Student: The target is an Inovirus Gp2 family protein from Enterobacterales: MVVDQRHEPFNEKYLQRIEGVLCNALQDHPQTTVIRVDLHLPEAGDVGDSIVSDADLSPGLMSRFIDSLKAQIVAYRQRKAREGKRCHRSSVRYVWVLEQPELGGKKHYHMALFVNTDTFNALGSYGEQGKGLASLVQNAWLSAMNKRDWPEYLTLVHFVDNPLAFLELNKPDFMGKLDALTFRLSYMAKHRTKRYSSAERSFGCSQY

The starting design is a 71-residue minibinder: MSPFRIFLDLAVEQYDRIFELRARGEVRTEEDFEREVAAAKRRMARAFEERRLELTDQFRELLDEILGMAR

In silico complex, binder last:
């Protein structure tokens, strides 16, 4: 993959797994939307002590997020069907890394999500009144922490600058878009700020 | 350059070749299409062999999807 050399050295196994996810996503959907989103954890002082103490940060957090997002998409498609609208199926593929900044930085997740462009070609509205893909992602993160009814937590989901990329196999700009995407995704594979430990995973991705 | 990047570049090239042949009317039947797909697969296999790269089952499955888009 084309990489951003400013972030060398890279974890080569992570680069290979990112490419594997890309291959599977394109196999699922010849037009694939890629969403770059950062997922933050609540801290005391950000949302209040009682709220932080009630949040479910137990092991399996990222699996709960993905499971909730898949359920949100099912419900979204059911709402579209009740409105008489066609809504294409979508798989959910993903890559995440746990970023641990040195010297007092807050740990957080960098995530890339891969969905069908025919289902989602925009983030849509987000926030408490949101009805689009961005809202589904926000609600999934809050649900994973057992904080669905706490709109103060919505700001823990940060969509990065230019958060969407579109990979369209039948378009002449496909290879250029692929290279631009892999350049941006290579940041996730940098060794710097990874804390490799048996107690806490630094990387996860969708399988087959 | 990674095997995946090499694969996609070559696979898109094979798709473009078949698409152009069909647009010119040189691929008219399903038999014509299947013949061109088989030729594309042979070219991919040769290109990977020459580079000492493995054309994995995952790559072959994605190639089928890519070439099928030119039908």

Where do they meet?

Tutor: The binder's first and third helices lie against two helical stretches of the target, Glu19 to Gln27 and Phe174 to Asp179, and against loop residues including Pro30, Leu169 and Asn170. All structures and binding outcomes here are predictions, with no measurements behind them.

Student: Each mutant is compared with the parent sequence, the best design so far. What about Phe4 to His with Tyr15 to Thr? In helix 1, Phe4 rests against target Glu19, Leu22 and Cys23, and Tyr15 against Asn170.

Tutor: The pair is predicted to diminish binding greatly, leaving no reliable placement for the binder. Lost hydrophobic surface is a plausible cause, but neither edit can be blamed alone.

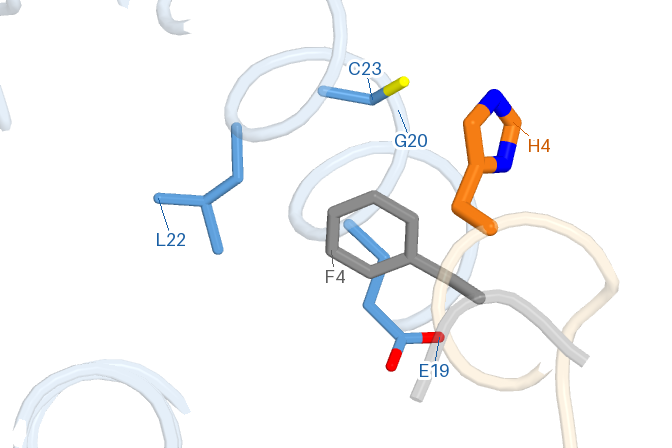
Phe4 to His, with the old side chain gray, the new one orange, and target Glu19, Gly20, Leu22 and Cys23 blue. Throughout, dashed lines are the polar contacts of just the one model drawn; the description keeps to bonds found in a majority of the models.

Student: Asp9, also in helix 1, only grazes target Met175. What does Asp9 to Met do?

Tutor: It is predicted to boost binding. Met9 settles against Met175, although binder Leu8 loses its contact there. A flexible nonpolar chain probably suits that methionine better than a carboxylate does. Met9 joins the parent sequence.

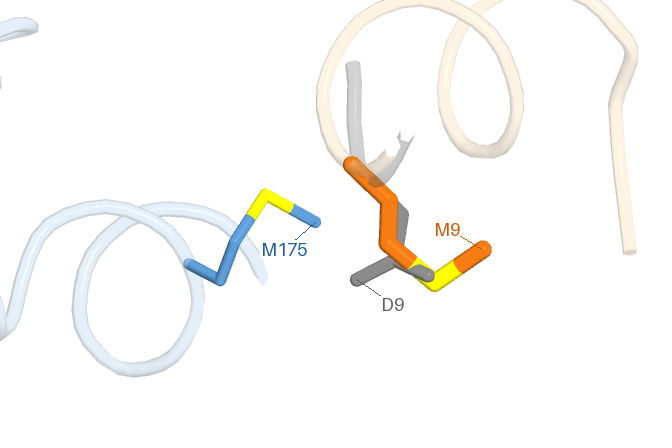
Asp9 to Met beside target Met175.

Student: And Phe4 to Tyr, where the ring meets target Glu19, Leu22 and Cys23?

Tutor: Predicted binding diminishes sharply, and no dependable arrangement emerges. Tyrosine adds only a hydroxyl, which suggests that this spot lacks either room or a hydrogen-bond partner for it.

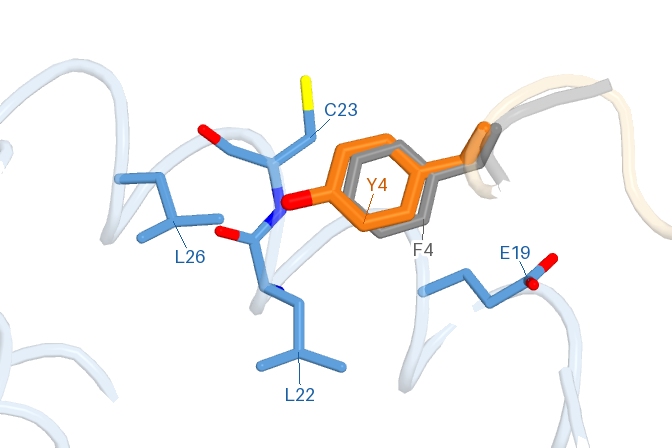
Phe4 to Tyr, overlaid on the parent's pose, with target Glu19, Leu22, Cys23 and Leu26.

Student: What about Met9 to Lys with Leu62 to Tyr? Met9 touches target Met175, while Leu62, in helix 3, touches Leu26 and Gln27.

Tutor: This mutant is predicted to diminish binding severely, and its contacts are too uncertain to describe. Lysine puts charge beside a nonpolar partner, and tyrosine may crowd the target helix; either could be responsible.

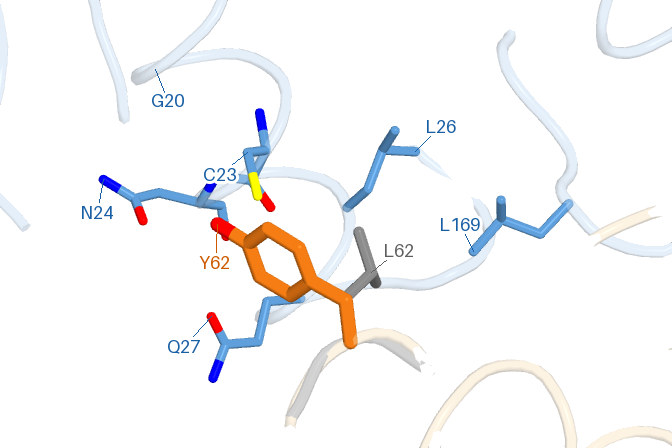
Leu62 to Tyr, overlaid on the parent's pose, near target Cys23, Leu26, Gln27 and Leu169.

Student: And Pro3 to Ala with Met69 to Glu? Pro3 has no lasting target contact, while Met69, in helix 3, lies against Pro30, Leu169 and Asn170.

Tutor: Together they are predicted to diminish binding. Glu69 keeps only Pro30, and binder Met9 loses Met175. Glutamate probably covers Leu169 poorly, though replacing the proline may matter too.

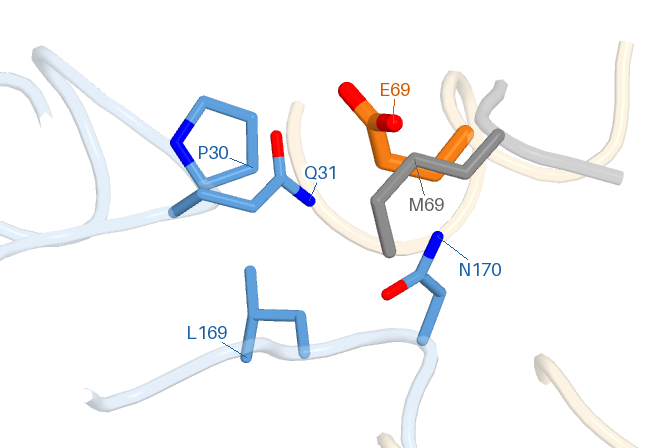
Met69 to Glu among target Pro30, Gln31, Leu169 and Asn170.

Student: Glu61, in helix 3, hydrogen-bonds to target Gln27. How does Glu61 to Ala fare?

Tutor: The prediction is a boost in binding, so Ala61 is carried forward. It merely brushes Gln27, and the contacts don't explain the gain. Perhaps the hydrogen bond is worth little in competition with water.

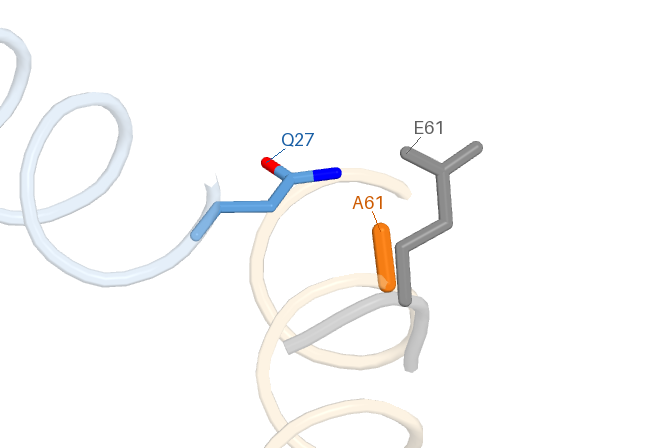
Glu61 to Ala beside target Gln27.

Student: Nearby, binder Gln58 hydrogen-bonds to target Asn24 and the Gly20 backbone, and leans on Cys23. What about Gln58 to His?

Tutor: That is predicted to diminish binding greatly, with no trustworthy bound pose. A rigid ring probably cannot reproduce the reach and hydrogen-bond geometry of glutamine's amide.

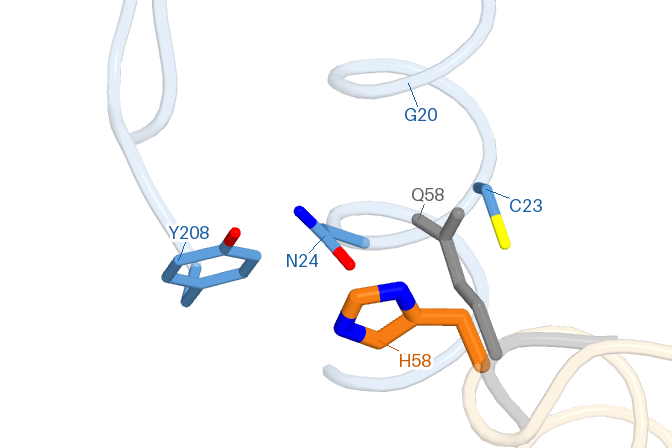
Gln58 to His with target Gly20, Cys23, Asn24 and Tyr208.

Student: What does Phe4 to Leu do at the target's Glu19, Leu22 and Cys23 patch?

Tutor: It strongly diminishes predicted binding. Leu4 keeps Glu19 and Cys23 but misses Leu22. Binder Phe59 picks up Cys23, while Leu62 loses it and Gln58 loses its bond to Gly20. Being hydrophobic seems insufficient without the ring's size and shape.

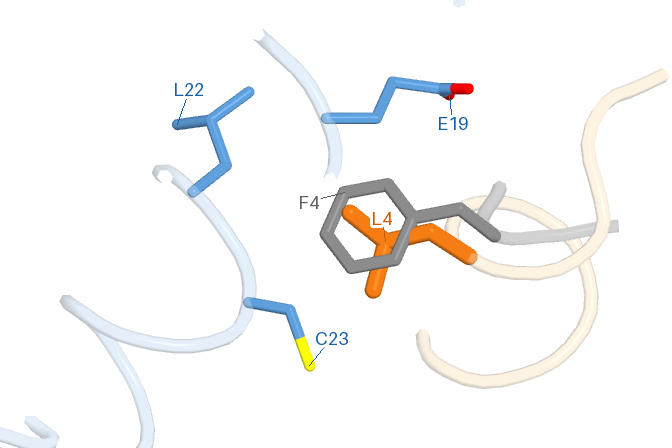
Phe4 to Leu with target Glu19, Leu22 and Cys23.

Student: And Phe4 to Glu, facing those same three residues?

Tutor: Binding is predicted to diminish steeply, and the binder's position becomes uncertain. The edit removes the ring and brings a negative charge near target Glu19, which may repel it.

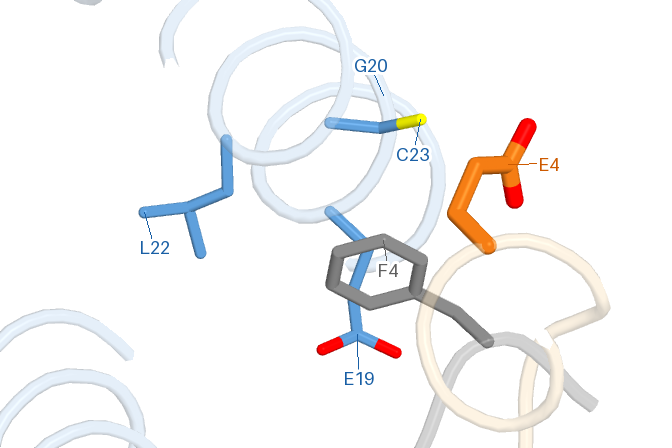
Phe4 to Glu with target Glu19, Gly20, Leu22 and Cys23.

Student: In the current parent sequence, Leu62 contacts target Cys23, Leu26 and Gln27. What about Leu62 to Val?

Tutor: It is predicted to diminish binding by a wide margin. Val62 retains Cys23 and Gln27 but appears too short to reach Leu26. New contacts from binder Phe4 to Leu178 and binder Phe59 to Cys23 do not compensate.

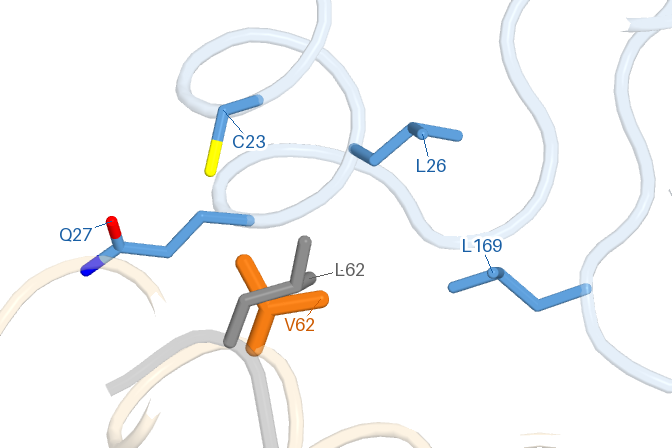
Leu62 to Val with target Cys23, Leu26, Gln27 and Leu169.

Student: Val12, in helix 1, sits against target Phe174. How does Val12 to Leu fare?

Tutor: This edit is predicted to boost binding and enters the parent sequence. Leu12 reaches Leu169 and Met175 as well as Phe174, so the longer chain probably fills this hydrophobic patch better. Elsewhere, binder Phe59 gains Cys23 and Tyr15 loses Asn170.

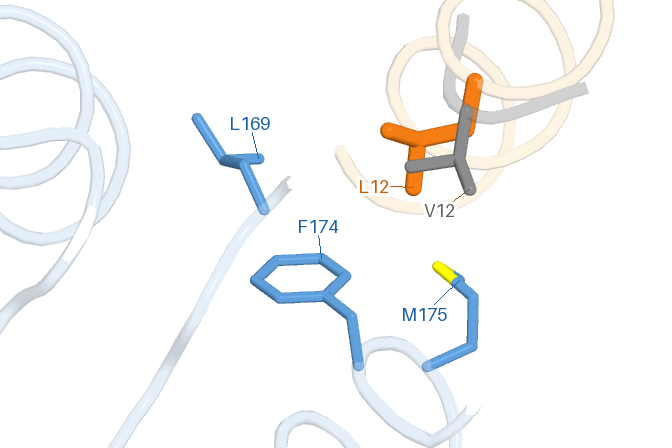
Val12 to Leu with target Leu169, Phe174 and Met175.

Student: What about Phe4 to Gln, again at target Glu19, Leu22 and Cys23?

Tutor: Predicted binding is greatly diminished, and no convincing complex forms. Glutamine is neutral, so charge alone cannot explain this position's sensitivity. Losing the phenyl ring's fit is the likelier cause.

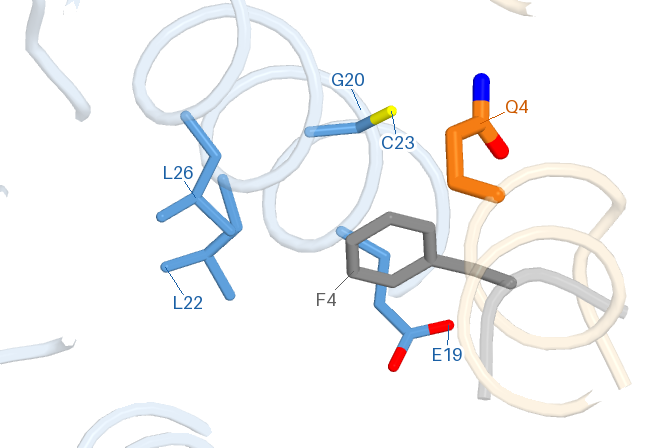
Phe4 to Gln near target Glu19, Leu22, Cys23 and Leu26.

Student: And binder Phe19 to Met with Ala61 to Gly? Phe19, in helix 1, has no persistent target contact, and Ala61 just skims Gln27.

Tutor: The combination is predicted to boost binding, and both edits are kept. Met19 likewise lacks a steady partner, Gly61 hardly meets Gln27, and binder Phe59 loses Cys23. These contacts don't explain the gain, and neither edit can take sole credit.

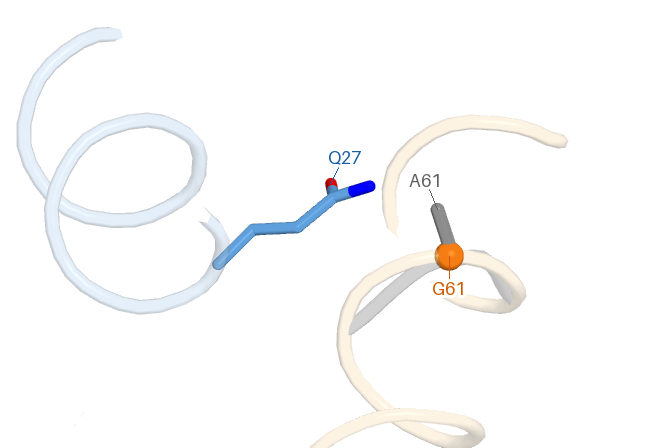
Ala61 to Gly beside target Gln27.

Student: What does Leu62 to Ile do where leucine meets target Cys23, Leu26 and Gln27?

Tutor: It is predicted to diminish binding sharply. Ile62 holds only Gln27. Binder Ser2 and Gln58 lose their bonds to the backbones of Met1 and Gly20, and Leu12 loses Leu169, although Gln58 gains a bond to Gln27 and Phe59 touches Cys23. Like valine, isoleucine branches next to the backbone, which may seat the helix poorly.

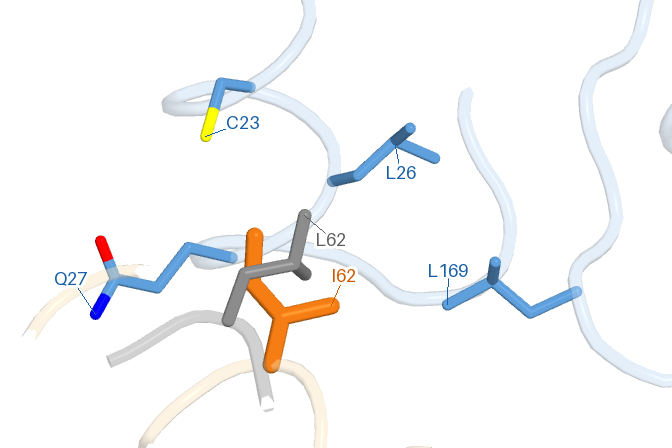
Leu62 to Ile with target Cys23, Leu26, Gln27 and Leu169.

Student: And Tyr15 to Leu with Met69 to Ala? In this parent sequence, Tyr15 again touches target Asn170, and Met69 touches Leu169 and Asn170.

Tutor: Binding is predicted to diminish. Neither new residue maintains a target contact, so the smaller side chains probably leave that loop uncovered, though their effects cannot be separated.

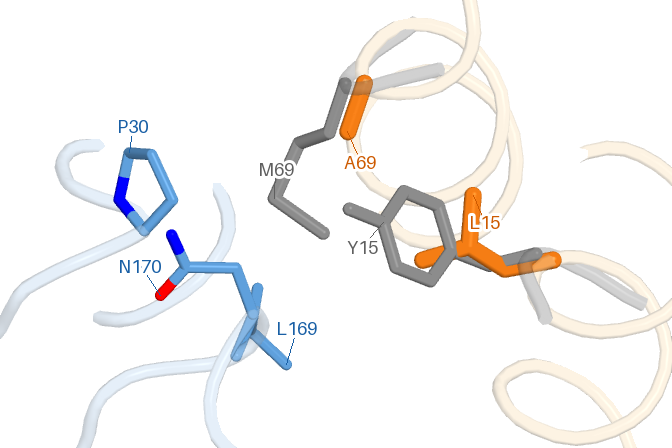
Met69 to Ala and Tyr15 to Leu with target Pro30, Leu169 and Asn170.

Student: Which design is best overall?

Tutor: The one carrying Asp9 to Met, Val12 to Leu, Phe19 to Met and Glu61 to Gly: MSPFRIFLMLALEQYDRIMELRARGEVRTEEDFEREVAAAKRRMARAFEERRLELTDQFRGLLDEILGMAR

Together these edits are predicted to boost binding greatly over the start, with a confidently modelled interface.

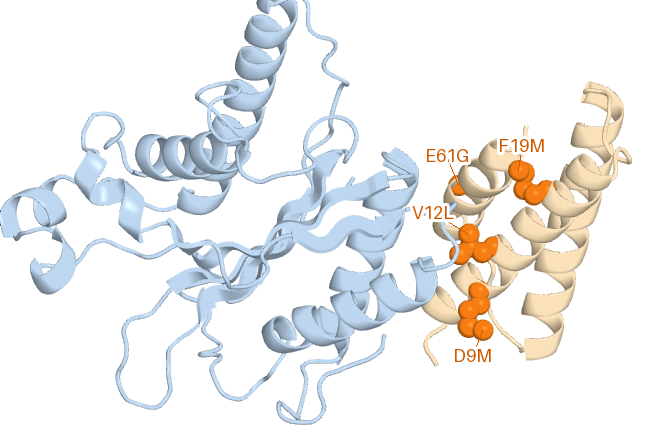
The final complex, with the target pale blue, the binder pale orange and side chains that differ from the start as orange spheres.

Student: So what does this target want from a binder?

Tutor: Along the target helix around Cys23, the predictions favor precise shapes: a phenyl ring at binder position 4, glutamine's amide at 58 and leucine at 62. Near target Phe174 and Met175, they favor leucine over valine at 12 and methionine over aspartate at 9, although Met9 has no steady contact in the final model. Tyr15 and Met69 seem worth keeping against the target loop, on the evidence of paired edits, while position 61 needs no hydrogen bond to Gln27.

Binder Ser2 supplies hydrogen bonds, Arg5 a salt bridge to Asp179, and Leu8 and Ile66 nonpolar contacts, but no mutant tests them. The predictions argue against smaller or more polar residues at 4, histidine at 58, beta-branched residues at 62, and probably acidic or very short side chains at 69.